Scientist: The target is a tail assembly chaperone from Actinomycetes: MSDNRFRVHVGGDLSGNVVVGANNTVTNAPVRLTAGEADDLAALFARLRAQLGAEDDAARAKVDDLEEAITDGEPDLATMESVRNWFGRRMPRLAASVSELILNPVVTKLVGAAGAGLAAEFTRRFGG

The starting antibody Fv, numbered sequentially along each chain, is: VH: QVQLQQPGAELVKPGASVKLSCKASGYTFTDAYMHWVKQRPGRGLEWIGRIDPEDGITKYNEKFKSKATLTVDKPSSTAYMQLSSLTSEDSAVYYCARADGDRYSGFDYWGQGTTVTVSS VL: QAVVTQESALTTSPGETVTLTCRSSTGAVADGYYVNWVQEKPDHLFTGLIGGTSNRIPGVPARFSGSLIGNKAALTITGAQTEDEAIYFCALDYRSRNVFGGGTKLTVL

Predicted structure:
């Protein structure tokens, strides 16, 4: 129940909340994921982690970095790109899975809600 | 044969900055994280942060986020920590420690530490 | 933000089995955490012992083992030796962020 991780939950739904402004802003501004969307995102990370064995500690650390970059505060596009590139170099068999996760509609919703500037940068780094 | 070389001591004045170095050898520098740890007498160990030398991405203990800046120089296989706006609370021994990036486990090799003394 | 607690001191004798523990103020250690154990000997000589909760670092004597016991992490020294007299730190690693415990001074008499 209590996330023993450092995640902060704000808003009425289970969420990967955008923390910027959540503590200090009008409460109707923060990005909200529906319970279904939050579950969908969690399932993507679970499937990715399920493909890692006991000796894949470095890859597991990168998946943890990716999840934090997407869900803890404003999306950290530099970290997301770094993780995608890492899998491309060091674990190509999962590179497509990582790219698909980054381009998932739930992630693009979180990026878009953080602002038009971030959304444009997301498209530049990951769109094509 | 893995070695992390740190200078033994730095004497600095309050308000100044210092840049501590940690020169790595005996392994591929970009294959492992570099962590930084503070030790004060009677206060145990405090984790400051870590840097991935491959891409420069850092993570910090929030307590140190405005105090410490971690960087690397890949050509020289050297990690750096800059400490800013020094006060007597920054007098400590500072260690670099390696964690195998492919294994995400253990602080397997440690530097000998740099003793920073902040003195008027 | 989490406080990691260790016994401040323990005393054992050569040949005895001793267990050091590491507890988090924020809950059970098992969920999403990795536990690292480090030994400090005189003159700031740090040596890694255990990574990933139970993985003995190469070169570490087999008498050292890491585990989870209930809600705590544990370092067990089976057949303690006089050279094991040292300060032992645990660090709880969550998503590459670490919190060290206060350290346990082990005396072997």
């Amino acid at each position: 129940m209590s996330d023993n991780r450092f995640r902060v939950h704000v808003g009425g739904d289970l969420s990967g909340n955008v923390v910027v402004g959540a503590n200090n802003t009008v409460t109707n501004a923060p990005v909200r994921l529906t319970a279904g969307e939050a579950d969908d995102l969690a399932a993507l990370f679970a499937r990715l982690r399920a493909q890692l064995g006991a000796e894949d500690d470095a890859a597991r650390a990168k998946v943890d970095d990716l999840e934090e970059a997407i869900t803890d505060g404003e999306p950290d596009l530099a970290t997301m790109e770094s993780v995608r590139n890492w899998f491309g170099r060091r674990m190509p068999r999962l590179a497509a899975s990582v790219s698909e996760l980054i381009l998932n509609p739930v992630v693009t919703k979180l990026v878009g809600a953080a602002g038009a500037g971030l959304a444009a940068e997301f498209t530049r780094r990951f769109g094509g | 044969q893995v070695q992390l070389q740190q200078p033994g001591a730095e004497l600095v004045k309050p308000g100044a900055s210092v840049k501590l170095s940690c020169k790595a050898s005996g392994y591929t520098f970009t294959d492992a994280y570099m962590h930084w740890v503070k030790q004060r007498p009677g206060r145990g160990l405090e984790w400051i942060g870590r840097i991935d030398p491959e891409d420069g991405i850092t993570k910090y203990n929030e307590k140190f986020k405005s105090k410490a800046t971690l960087t690397v120089d890949k050509p020289s296989s050297t990690a750096y920590m800059q400490l800013s706006s020094l006060t007597s609370e920054d007098s400590a021994v500072y260690y670099c420690a390696r964690a195998d990036g492919d294994r995400y486990s253990g602080f397997d090799y440690w530097g000998q530490g740099t003793t920073v003394t902040v003195s008027s | 933000q989490a406080v990691v607690t260790q016994e401040s001191a323990l005393t054992t004798s050569p040949g005895e089995t001793v267990t050091l523990t590491c507890r988090s103020s924020t809950g059970a250690v098992a969920d999403g955490y990795y536990v690292n154990w480090v030994q400090e000997k005189p003159d700031h000589l740090f040596t890694g012992l255990i990574g990933g909760t139970s993985n003995r670092i190469p070169g570490v004597p087999a008498r050292f083992s890491g585990s989870l016991i209930g809600n705590k992490a544990a370092l067990t020294i089976t057949g303690a030796q006089t050279e094991d007299e040292a300060i032992y730190f645990c660090a709880l690693d969550y998503r590459s962020r670490n919190v060290f415990g206060g350290g346990t001074k082990l005396t072997v008499l």

Colleague: The complexes are computed models, so every binding outcome is a prediction rather than a measurement.

Scientist: Heavy Asp52 forms a salt bridge with target Lys62. Give me a call on heavy p.Asp52Ser: keep, cut, or indifferent?

Colleague: Cut; predicted binding worsens. The mutant cannot be placed reliably on the target, so its contacts are unknown, but neutral serine probably cannot replace the charge pairing.

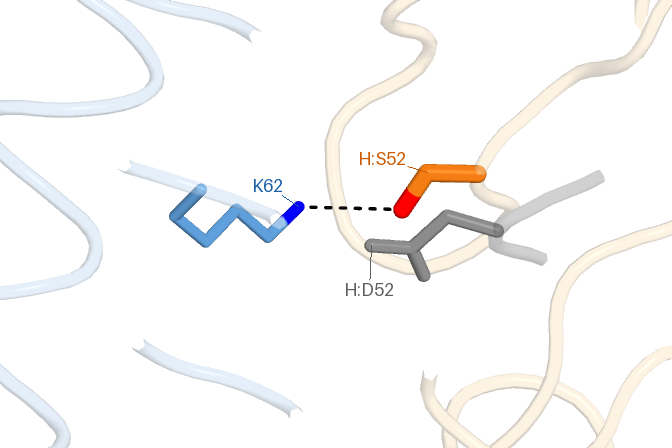
Heavy p.Asp52Ser beside target Lys62, with the old side chain gray, the new one orange and target residues blue. Only one of the repeated predictions is pictured each time, with dashes for its possible hydrogen bonds; the text follows the consensus of the predictions, so the two can differ.

Scientist: Heavy Lys59 bridges to target Asp65 and Glu68. Up, down, or flat: predicted binding after heavy p.Lys59Glu?

Colleague: Down, so the starting design remains the baseline. No dependable pose emerges, but an acid facing two target acids would likely be repelled.

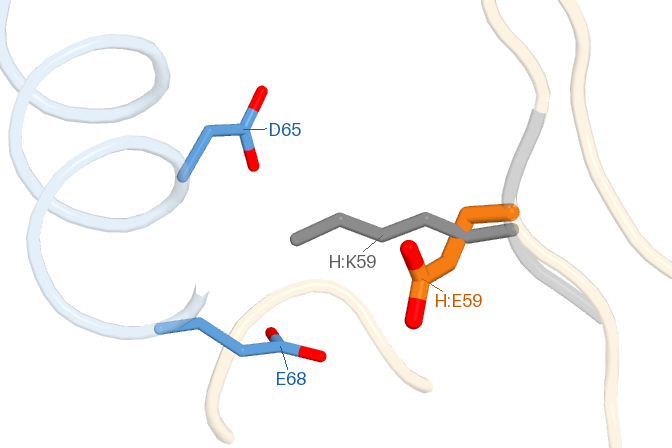
Heavy p.Lys59Glu laid onto the earlier design's pose, with target Asp65 and Glu68.

Scientist: Heavy Asp102, in CDR-H3, only grazes target Asp57 and Ala58. Is heavy p.Asp102Arg a help, a hindrance, or neither?

Colleague: A large predicted help, and this mutant becomes the baseline. The arginine rests against target Arg90 despite their like charges. The pose shifts: heavy Tyr33 gains a hydrogen bond to the target's Ala58 backbone and contact with its Ala61, while heavy Glu54 hydrogen-bonds to target Trp86. Removing an acid near target Asp57 may permit this better fit.

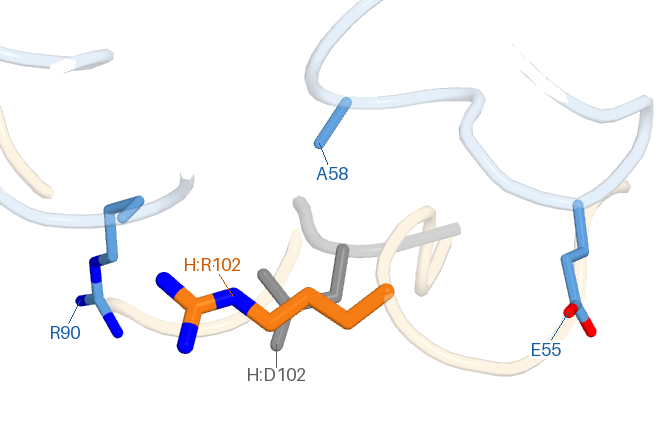
Heavy p.Asp102Arg with target Glu55, Ala58 and Arg90.

Scientist: Heavy Gly101 hydrogen-bonds, backbone to backbone, with target Asp57 and Ala58. Tighter or looser modelled binding after heavy p.Gly101Ile?

Colleague: Far looser in the prediction, so glycine stays. Isoleucine lies against target Ala58, Lys62 and Trp86, but the antibody sits differently. A bulky side chain probably obstructs the close backbone approach that glycine allows.

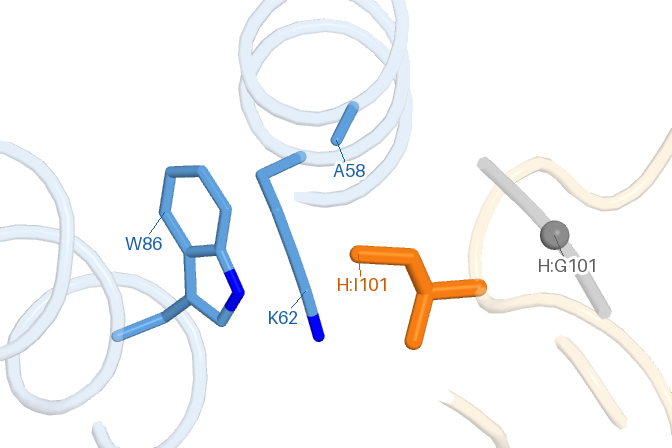
Heavy p.Gly101Ile with target Ala58, Lys62 and Trp86, the old binder laid onto the new pose.

Scientist: Back to heavy Lys59 and its bridges to target Asp65 and Glu68. Is heavy p.Lys59Ile tolerated without loss of predicted affinity?

Colleague: No, predicted affinity falls sharply, and lysine stays. Isoleucine hardly reaches either acid. As the pose shifts, heavy Tyr33 loses its hydrogen bond and heavy Arg102 its packing against target Arg90. With both acidic and hydrophobic replacements faring worse, the positive charge seems to matter.

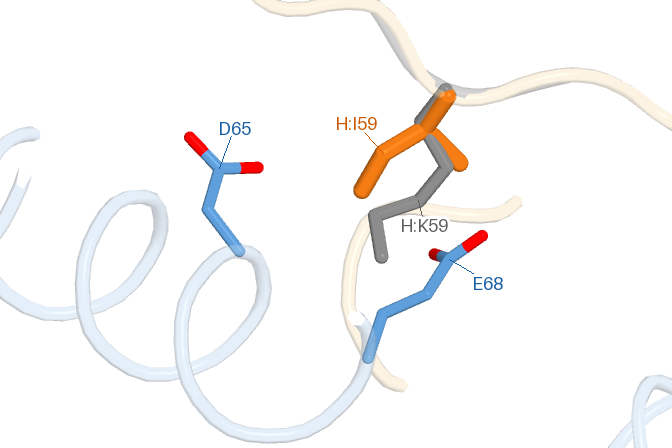
Heavy p.Lys59Ile with target Asp65 and Glu68, the old binder overlaid on the new pose.

Scientist: Light Arg95 bridges to target Glu67 and leans against target Asp64 and the like-charged Arg49. Keep, cut, or indifferent on light p.Arg95Ser?

Colleague: Cut; computed binding is much worse. Serine hydrogen-bonds to target Glu68 in a different pose. Arginine's reach and salt bridge apparently outweigh any repulsion from target Arg49.

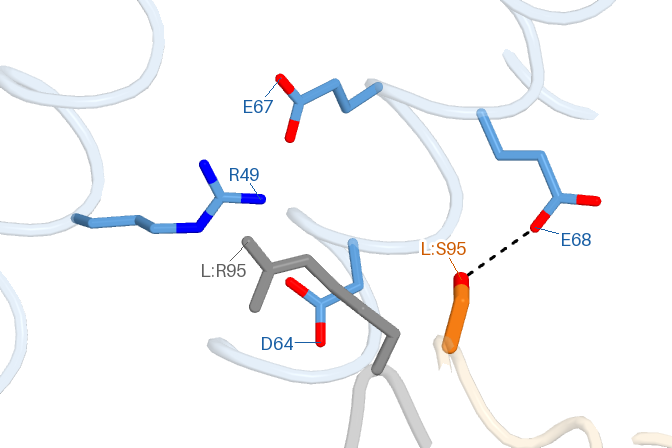
Light p.Arg95Ser with target Arg49, Asp64, Glu67 and Glu68.

Scientist: Light Asn55 just brushes target Ala54 and Glu55. Does predicted binding go up, go down, or stay flat after light p.Asn55Thr?

Colleague: Far down, so the baseline stands. Threonine makes no consistent contact, and the pose shifts. Heavy Ile57 picks up target Thr79, but heavy Tyr33 loses its hydrogen bond and its contact with target Ala61, and light Arg95 loses its packing against target Arg49. Asparagine's own faint contacts don't explain so large a drop.

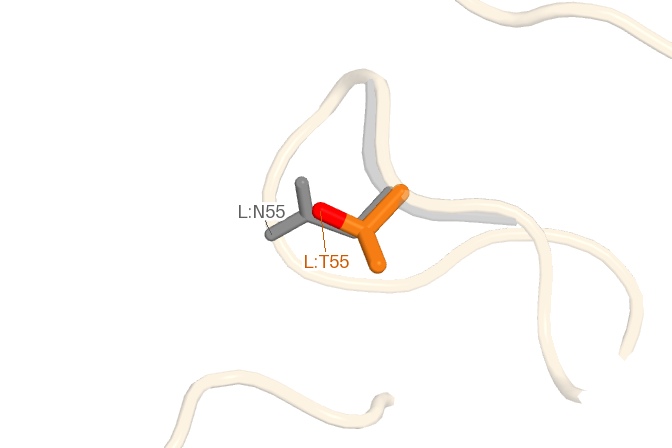
Light p.Asn55Thr, the old binder laid onto the new pose, with no target residue close enough to draw.

Scientist: Heavy Arg103 makes only glancing contact with target Glu55. What is your verdict on heavy p.Arg103Tyr: help, hindrance, or neither?

Colleague: A major predicted hindrance, so it is dropped. Tyrosine settles against target Asp57 and Ala61, but the shifted pose breaks heavy Asp31's salt bridge to target Arg90 and heavy Tyr33's hydrogen bond. A positive charge may also suit this acidic stretch better than a ring does.

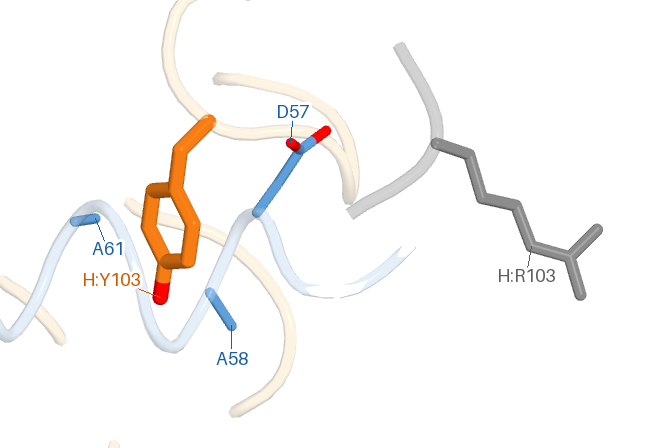
Heavy p.Arg103Tyr with target Asp57, Ala58 and Ala61, the old binder superimposed on the new pose.

Scientist: Take that bridge from heavy Asp31 to target Arg90. Is binding expected to be tighter or looser after heavy p.Asp31Trp?

Colleague: Much looser, as modelled, so aspartate stays. Tryptophan lies against target Arg90, while the pose shifts, heavy Arg102 stops packing there and heavy Tyr33 loses its hydrogen bond. Aromatic rings can pair well with arginine, but here that seems a poor trade for a salt bridge.

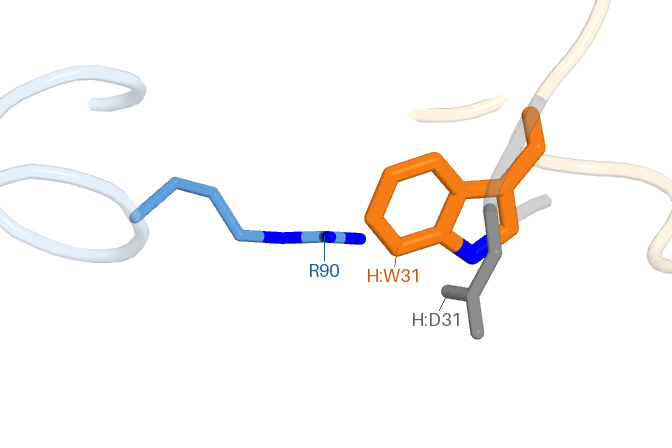
Heavy p.Asp31Trp with target Arg90.

Scientist: Return to heavy Gly101, with its backbone bonds to target Asp57 and Ala58. Is heavy p.Gly101Tyr tolerated?

Colleague: No, computed affinity drops steeply, and glycine remains. Tyrosine touches target Ala58 in a shifted pose. Heavy Ile57 meets target Ser82, heavy Arg102 meets target Asp57, and heavy Arg103 bridges to target Asp64. Yet the glycine's backbone bonds are gone, as are heavy Tyr33's hydrogen bond and contact with target Ala61. Like isoleucine, tyrosine is probably too bulky here.

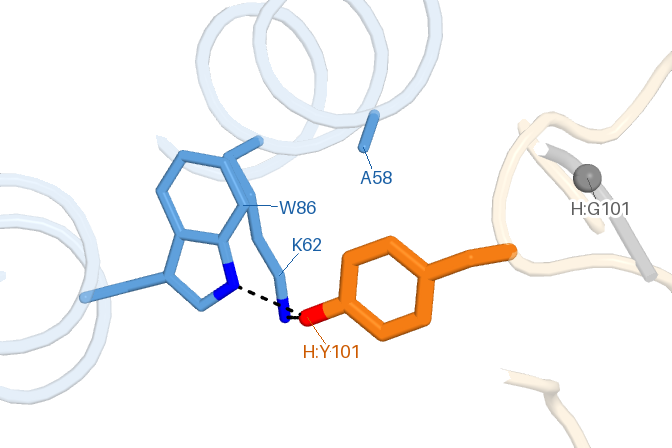
Heavy p.Gly101Tyr with target Ala58, Lys62 and Trp86, the old binder laid onto the new pose.

Scientist: Light Arg97 forms a salt bridge with target Glu68. Your call on light p.Arg97Gln: keep, cut, or indifferent?

Colleague: Cut; predicted binding weakens. Glutamine finds no lasting partner. The pose shifts, bringing heavy Tyr104 to target Arg60 and Asp64, while light Tyr34 comes off target Arg60, heavy Arg102 stops packing against target Arg90, and heavy Tyr33 loses its hydrogen bond. The gains apparently cannot cover these losses and the missing charge pair.

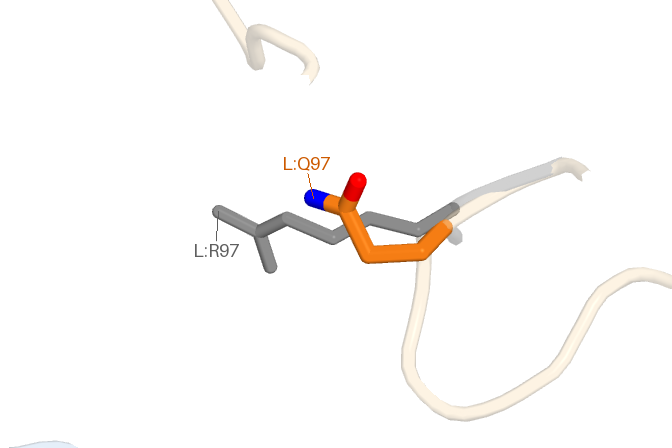
Light p.Arg97Gln, the old binder overlaid on the new pose, with no target residue near enough to show.

Scientist: Heavy Ser105 hydrogen-bonds to target Asp57. Up, down, or flat: modelled binding after heavy p.Ser105Gly?

Colleague: Up, and the edit joins heavy p.Asp102Arg in the baseline. Glycine bonds to target Asp57 through its backbone, so the hydroxyl appears dispensable. Extra flexibility may help the loop settle, though the contacts alone don't account for the gain.

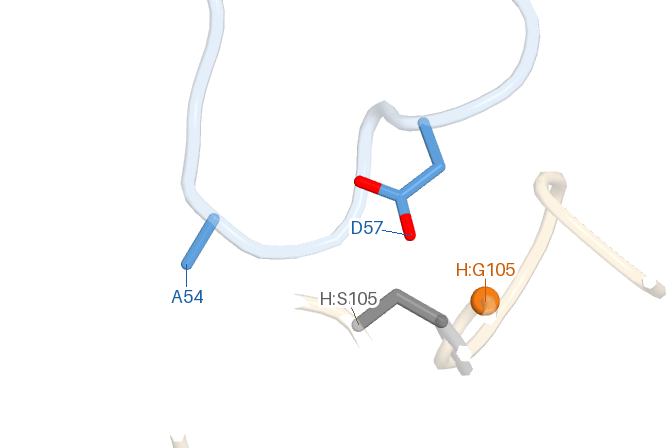
Heavy p.Ser105Gly with target Ala54 and Asp57.

Scientist: In this baseline, heavy Asp31 still bridges to target Arg90. Would heavy p.Asp31Ile help, hinder, or do neither?

Colleague: It is predicted to hinder binding and is left out. Isoleucine keeps no stable contact with the target. Together with the tryptophan mutant, this suggests that the position needs negative charge more than hydrophobic bulk.

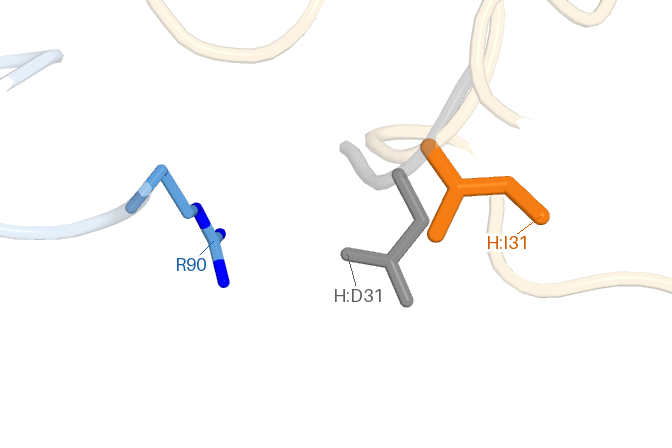
Heavy p.Asp31Ile with target Arg90.

Scientist: Heavy Tyr33 hydrogen-bonds to the target's Ala58 backbone and rests against its Ala58 and Ala61. Tighter or looser predicted binding after heavy p.Tyr33Phe?

Colleague: Tighter in the prediction, making this mutant the baseline. Phenylalanine gives up the hydrogen bond but keeps both alanine contacts and adds target Lys62. With a shift in pose, the backbone of heavy Thr30 bonds to target Arg90, and heavy Glu54 packs against target Arg89. The ring's fit probably matters more than the hydroxyl, so losing that bond in earlier mutants may have been a symptom of movement rather than the cause of their decline.

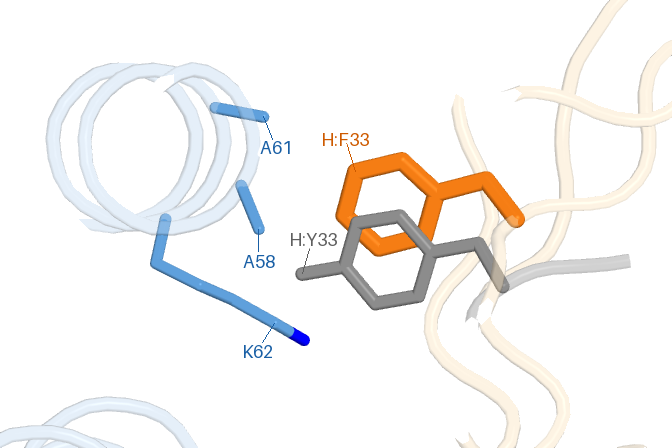
Heavy p.Tyr33Phe with target Ala58, Ala61 and Lys62.

Scientist: Which design comes out best overall?

Colleague: The one carrying heavy p.Tyr33Phe, p.Asp102Arg and p.Ser105Gly, with the light chain unchanged. Its interface is confidently modelled, and it is predicted to bind far better than the start: VH: QVQLQQPGAELVKPGASVKLSCKASGYTFTDAFMHWVKQRPGRGLEWIGRIDPEDGITKYNEKFKSKATLTVDKPSSTAYMQLSSLTSEDSAVYYCARADGRRYGGFDYWGQGTTVTVSS VL: QAVVTQESALTTSPGETVTLTCRSSTGAVADGYYVNWVQEKPDHLFTGLIGGTSNRIPGVPARFSGSLIGNKAALTITGAQTEDEAIYFCALDYRSRNVFGGGTKLTVL

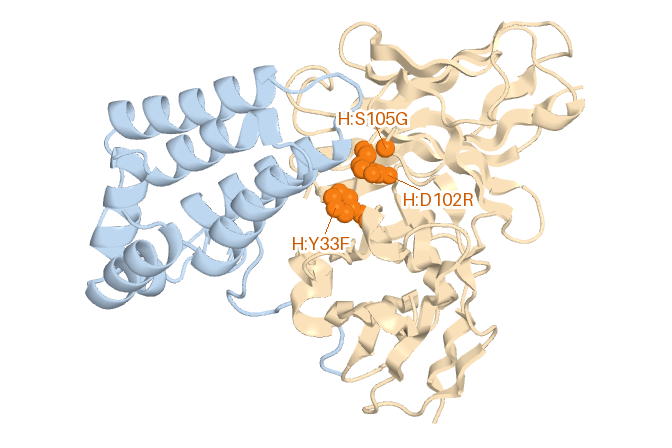
The whole final complex, target pale blue and binder pale orange, with side chains that differ from the start as orange spheres.

Scientist: So what does this target want from a binder?

Colleague: The predictions favor complementary charges along its helices. Acids at heavy positions 52 and 55 meet target Lys62, heavy Asp31 meets target Arg90, and heavy Glu54 meets target Arg89 and Arg90. Long basic side chains, heavy Arg50 and Lys59 and light Arg95 and Arg97, cover the target's Asp65, Glu67 and Glu68. For heavy Arg50, Glu54 and Asp55, the evidence is modelled contacts alone.

Around target Asp57 to Lys62, the predictions favor a plain aromatic ring at heavy 33 and glycines at heavy 101 and 105 that bond through the backbone. They also prefer arginine to aspartate at heavy 102. They argue against bulk at heavy 101, trading salt bridges for hydrophobic contact, and assuming that residues with faint contacts, such as light Asn55 and heavy Arg103, are free to change.